# Fitting a nanobody to an archease surface

How can a binder cover greasy side chains when charges of both signs surround them? That is the problem at this site on an archease domain-containing protein from Deferribacter, where an aromatic stretch of helix lies beside an acidic loop and several basic residues. None of these binders has been made or assayed, so structures and outcomes alike are computed.

The target, possibly one domain of the protein: MEKKFEIVDTTADVGLKVYGKDREEFIKNLLESFYYLCFDKKIENIEDIADKKGYLIEDFDVFVYELLKDLIFYLYAKRVIFRLVELVNSKAVFSLFKSNEDIEIEIKAITKHNFYVLEKDNLIEGNFIFDV

The starting nanobody: QVQLQESGGGLVQAGGSLRLSCVASGRGANINVAVWFRQAPGKERKFVAAIYRDRTDYAESVKGRFTISRDNAKNTVHLQMNSLKPEDTAVYYCHSYNLREKEHYWGKGTQVTVSS

Structure prediction before any mutation:
Amino acid sequence: MEKKFEIVDTTADVGLKVYGKDREEFIKNLLESFYYLCFDKKIENIEDIADKKGYLIEDFDVFVYELLKDLIFYLYAKRVIFRLVELVNSKAVFSLFKSNEDIEIEIKAITKHNFYVLEKDNLIEGNFIFDV
Amino acid sequence: QVQLQESGGGLVQAGGSLRLSCVASGRGANINVAVWFRQAPGKERKFVAAIYRDRTDYAESVKGRFTISRDNAKNTVHLQMNSLKPEDTAVYYCHSYNLREKEHYWGKGTQVTVSS
Repeated sequence: MEKKFEIVDTTADVGLKVYGKDREEFIKNLLESFYYLCFDKKIENIEDIADKKGYLIEDFDVFVYELLKDLIFYLYAKRVIFRLVELVNSKAVFSLFKSNEDIEIEIKAITKHNFYVLEKDNLIEGNFIFDV
Repeated sequence: QVQLQESGGGLVQAGGSLRLSCVASGRGANINVAVWFRQAPGKERKFVAAIYRDRTDYAESVKGRFTISRDNAKNTVHLQMNSLKPEDTAVYYCHSYNLREKEHYWGKGTQVTVSS
């Protein structure tokens, strides 16, 4: 079975490697892995704040980089988490939720170091290194 | 224990300006992430502005009028409020979350009253 993601710890950084069979699955696995990293568990107690955020996707790797920047800011500044609603015609729409669960790790930034999103046939693989 | 103290509130005429400050103090005080909320009488506490590292965000109702900033040397966050409207009347609260201690810190609030 296909692996969703891997967490790679170092002394100064933390990394994620994320997989998906298509863009929709990849984005879902990306969100799951990012929040699992931040909360050190699967988050469950969330409150819908009846708000949404949309992205127009031109280059997928650029979109992913921008999404990760927003995930960091929304989580740490506003305690808001994202869930994918739909991905249609190069537009991604996310619902926003409030979380009151304890955050275990502060992720300060997504870096450009070894950043990639590779799309091949039926596999998308992303590699992400965060400052912590 | 970290303590947050707001200041700079008061009475001002519509169109006027105020600058709020939130000072973090106490052992290990650090104001890396800060959020301003406001609460009008009988209403829920509502988001106003946030700052985290090099990014800021604002409630739509205050964009272009309010500016949040941070002075790391003084462990202080400011909210510059320009072009004030009667609808901005509220108690303004500073909030910060300390990840290491897993604690939320709130100030006691500062009253802002905008007269027409």

Numbering runs sequentially along each chain and follows no antibody scheme. Each design makes one swap in the best design so far, and only improvements carry forward.

## 1. What does K102Y do in CDR3?

This design is predicted to bind far more weakly than the start. The binder's Lys102 rests against target Asp102 and forms a salt bridge with Glu104, whereas the tyrosine version cannot be placed reliably. The acidic loop probably favors a positive partner.

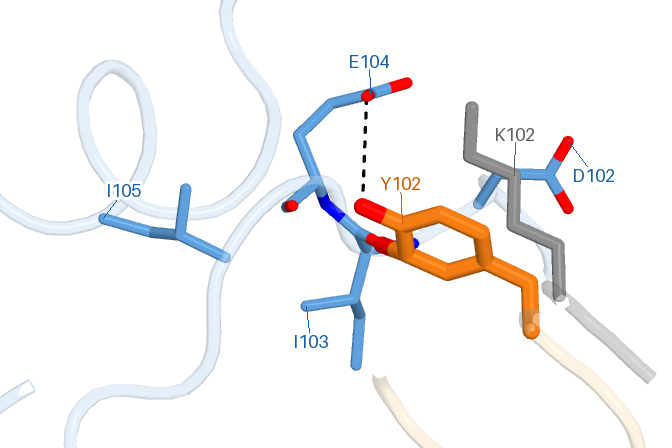
K102Y, with the old side chain gray, the new one orange, and target Asp102, Ile103, Glu104 and Ile105 blue. Dashes in these pictures mark polar contacts in a single prediction; some don't hold up in repeat predictions, and the text doesn't count them.

## 2. How does V33S fare in CDR1?

It outperforms the start in silico and is carried forward. Valine sits against target Ala77, while the smaller serine only grazes Tyr76 and Ala77. A small polar group may fit more comfortably beside the helix, though these contacts do not establish why.

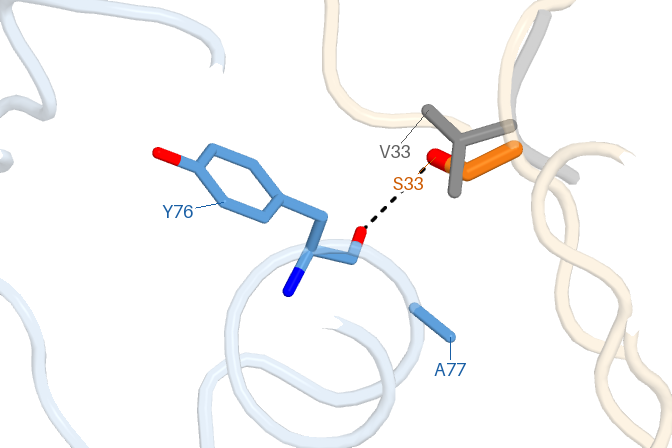
V33S beside target Tyr76 and Ala77.

## 3. What about V35W, also in CDR1?

The swap is predicted to destabilize the complex greatly. Valine just reaches target Ala77, and with tryptophan no dependable arrangement emerges. There may be too little room for a rigid double ring.

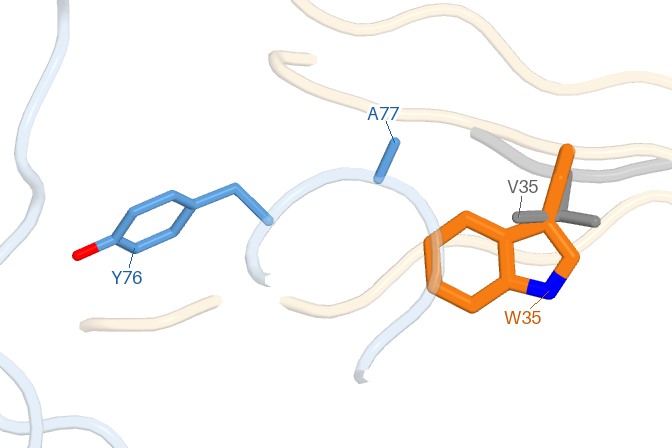
V35W with target Tyr76 and Ala77.

## 4. What follows from R53K in CDR2?

The design scores far below the best design so far. Arginine lies against target Lys108 despite their shared positive charge, and the lysine version has no trustworthy geometry. Lysine may keep the repulsion while losing the packing of arginine's flat tip.

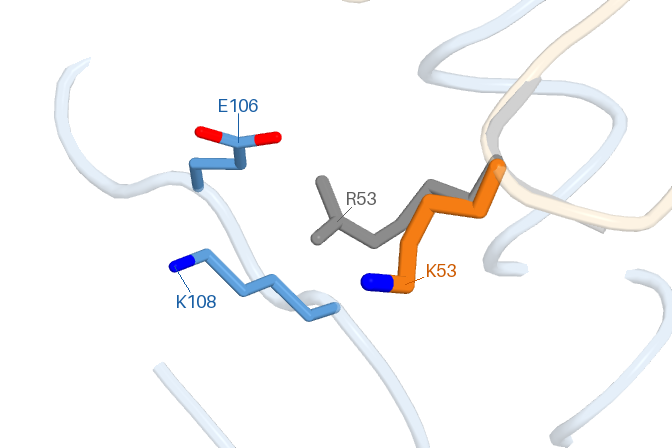
R53K near target Glu106 and Lys108.

## 5. How does CDR2 respond to Y52R?

This design underperforms in silico. The binder's Tyr52 nestles against target Phe73, Tyr76 and Ala77 and hydrogen-bonds to Glu106 and the Ile107 backbone. Arginine keeps these partners, now forming a salt bridge with Glu106, so the contacts alone do not explain the decline. Partly burying a charge may cost more than the bridge returns.

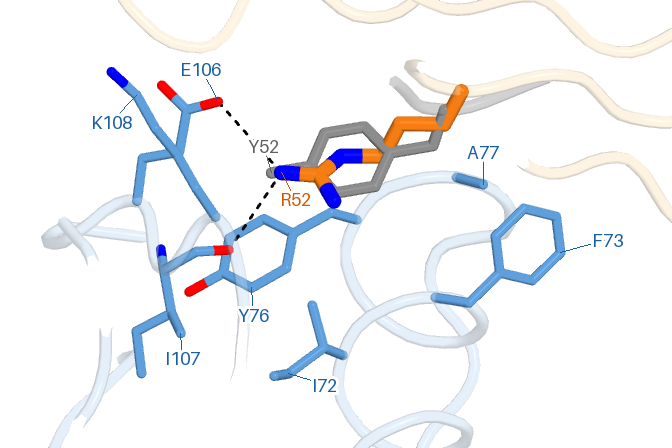
Y52R among target Phe73, Tyr76, Ala77, Glu106 and Ile107.

## 6. What comes of N32R in CDR1?

It scores about level with the best design so far, and asparagine stays. Asparagine only brushes target Glu106, while arginine leans on it and forms a salt bridge, but also approaches the positive Lys108. The binder's Arg53 gains a hydrogen bond to that lysine's backbone. The added attraction and repulsion may cancel.

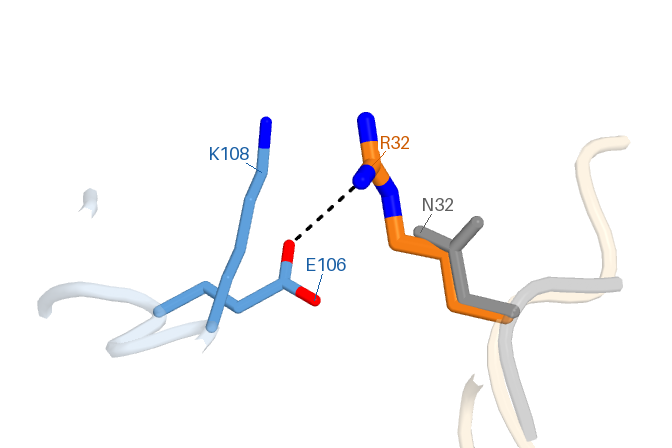
N32R beside target Glu106 and Lys108.

## 7. How does Y97F play out in CDR3?

Binding is predicted to be weaker. Both rings lie against target Arg79, so no lost contact accounts for this. Tyrosine's hydroxyl may make it a better match for a charged neighbor.

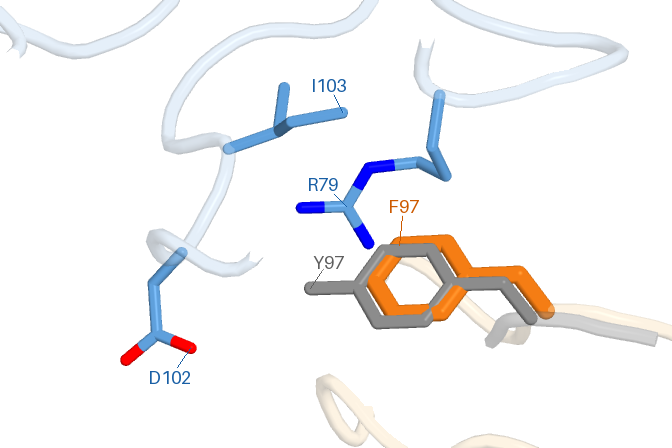
Y97F with target Arg79, Asp102 and Ile103.

## 8. What happens with Y52A in CDR2?

The design falls far below the best design so far in silico, and its position on the target is uncertain. A methyl group can neither span the target's Phe73, Tyr76 and Ala77 nor replace tyrosine's hydrogen bonds, which probably explains the drop.

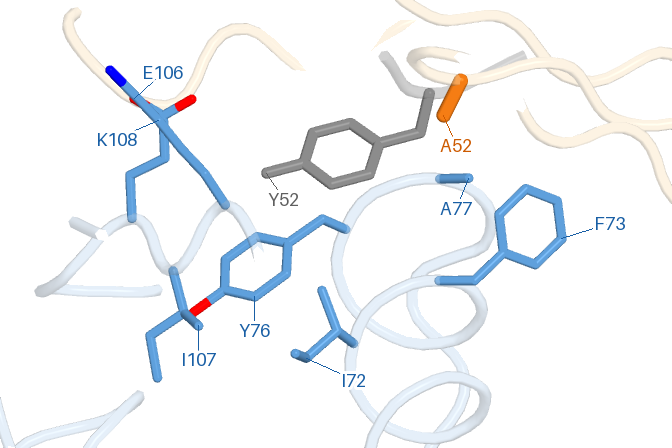
Y52A facing target Phe73, Tyr76, Ala77 and Glu106.

## 9. Where does Y97L in CDR3 lead?

It is predicted to destabilize the complex severely. Tyrosine rests on target Arg79, while leucine leaves the binding mode unresolved. Since phenylalanine costs less, a flat aromatic face seems to matter more here than greasiness alone.

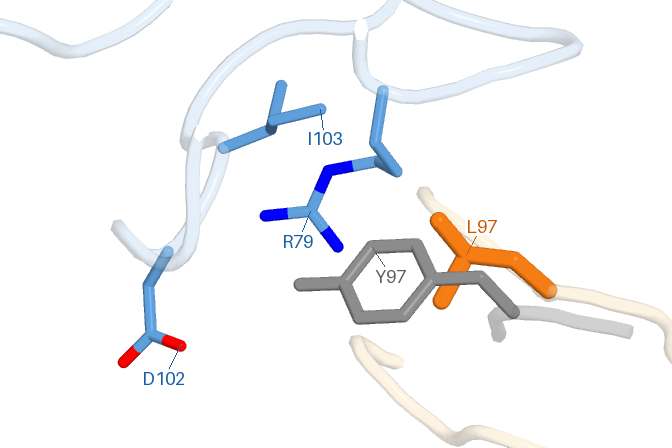
Y97L near target Arg79, Asp102 and Ile103.

## 10. What is the effect of L99E in CDR3?

Much weaker binding is predicted. Leucine tucks against target Tyr76, Ile103 and Glu106, and the glutamate version finds no convincing fit. It would presumably put a negative charge on a greasy patch, next to another acid.

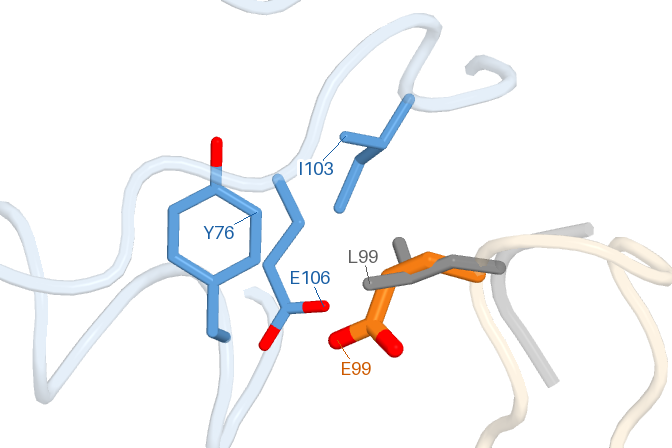
L99E among target Tyr76, Ile103 and Glu106.

## 11. How does Y52F in CDR2 compare?

It underperforms by a wide margin in silico, with no reliable placement. Phenylalanine keeps the ring but lacks the hydroxyl, suggesting that tyrosine's hydrogen bonds to target Glu106 and the Ile107 backbone matter greatly. Arginine, which reaches both, loses less.

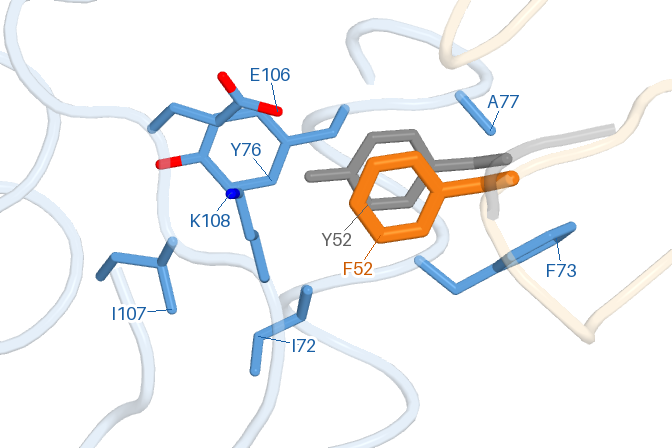
Y52F with target Phe73, Tyr76, Glu106 and Ile107.

## 12. And Y52K at the same position?

This design is predicted to bind much more weakly, and its contacts are too uncertain to read. Lysine shares arginine's charge but lacks its flat, branched tip. It may be unable to cover the target helix while bonding to both Glu106 and Ile107, as tyrosine does.

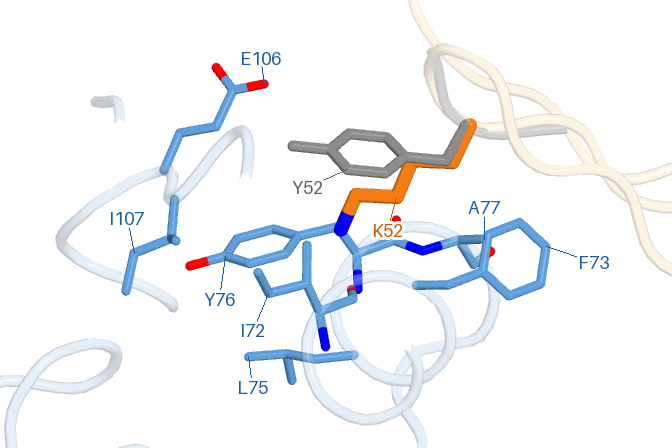
Y52K laid onto the earlier design's pose, with target Phe73, Tyr76, Glu106 and Ile107.

## 13. What does V35R bring to CDR1?

It scores below the best design so far. Valine scarcely meets target Ala77, whereas arginine hydrogen-bonds to its backbone. That bond apparently does not repay the added bulk and charge, though flexibility may make arginine less disruptive than tryptophan.

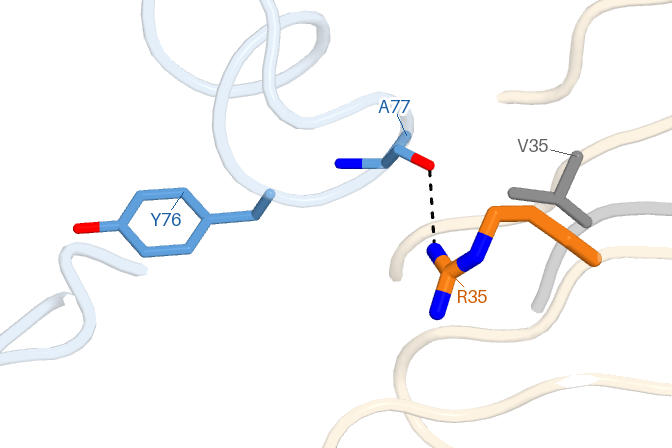
V35R beside target Tyr76 and Ala77.

## 14. How does R55L turn out in CDR2?

The swap is predicted to destabilize the complex sharply. Arginine forms a salt bridge with target Asp70, hydrogen-bonds to the Lys69 backbone and lies along Phe73. The leucine version has no clear binding mode, plausibly because it cannot replace the polar links.

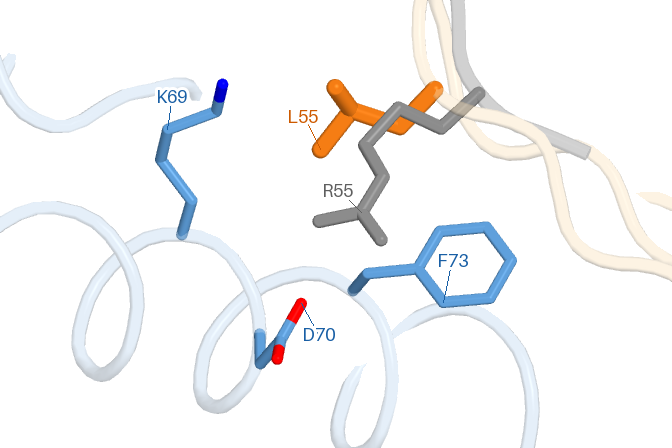
R55L with target Lys69, Asp70 and Phe73.

## 15. What results from T56G in CDR2?

The design is predicted to bind far more tightly, so Gly56 joins Ser33 in the binder. Threonine and glycine both merely skim target Phe73, and the gains appear elsewhere: binder Asn32 now hydrogen-bonds to target Glu106, and binder Tyr52 settles against the same glutamate. Glycine allows unusual backbone angles and may let the loops seat better.

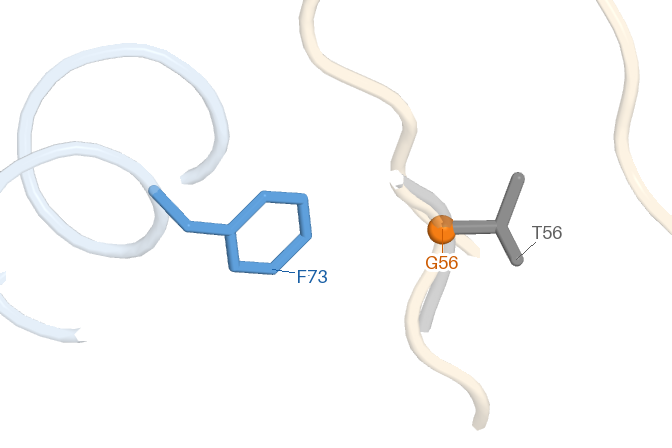
T56G near target Phe73.

## 16. What about G56R at that position?

It scores far below the glycine design, which is retained. Arginine also makes only glancing contact with target Phe73. Binder Tyr97 gains contact with target Ile103, and binder His104 a hydrogen bond to target Arg79, but binder Asn32 loses its bond to target Glu106. Restoring a side chain may undo the seating that glycine permits.

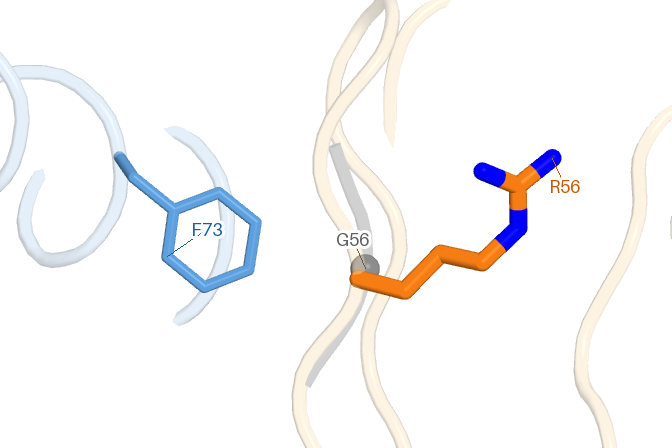
G56R beside target Phe73.

## 17. How does R53L fare in CDR2?

This swap is predicted to stabilize the complex and is kept. Leucine rests against target Lys108 as arginine does, but brings no like charge. Given lysine's poor showing at this binder position, packing without repulsion is the likely benefit.

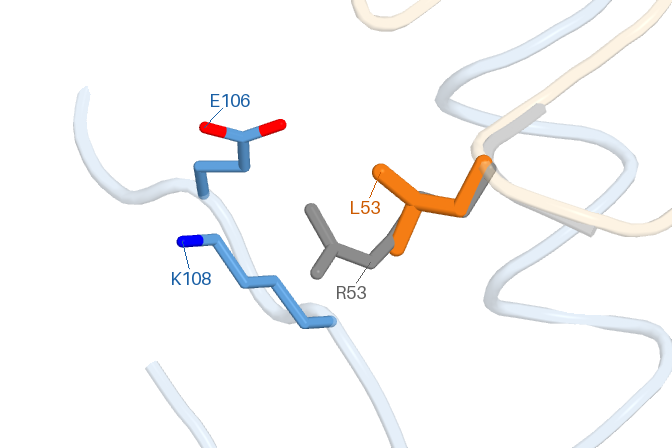
R53L with target Glu106 and Lys108.

## Which design comes out ahead?

The best design combines V33S, T56G and R53L and is predicted to bind far more tightly than the start. Its interface is modelled with confidence, and here binder Ser33 hydrogen-bonds to the backbone of target Tyr76.

Its sequence: QVQLQESGGGLVQAGGSLRLSCVASGRGANINSAVWFRQAPGKERKFVAAIYLDRGDYAESVKGRFTISRDNAKNTVHLQMNSLKPEDTAVYYCHSYNLREKEHYWGKGTQVTVSS

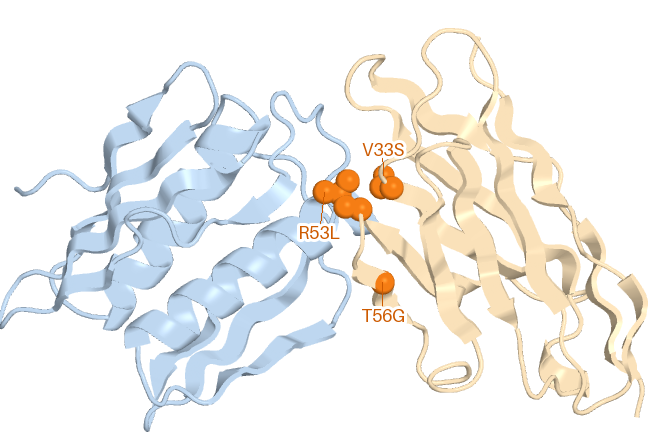
The whole final complex, with the target pale blue, the binder pale orange and side chains that differ from the start as orange spheres.

## What does this target want from a binder?

The predictions favor tyrosine at binder position 52, where it covers the target helix and hydrogen-bonds to Glu106 and the Ile107 backbone. They also favor a greasy Leu99 against target Tyr76 and Ile103, and an aromatic residue at 97, preferably tyrosine, against target Arg79.

Around that core, they favor matched charges: binder Arg55 with target Asp70, and binder Lys102 with target Glu104. Binder Asp57 pairs with target Lys78, though no swap probes it. Opposite target Lys108, an uncharged leucine at 53 does best. Small residues appear to help the binder settle, with serine at 33 and especially glycine at 56.

On the binder, the predictions argue against bulk at 35 or 56, a positive charge at 53, an acid at 99, removing the charge at 55 or 102, and taking even the hydroxyl from Tyr52.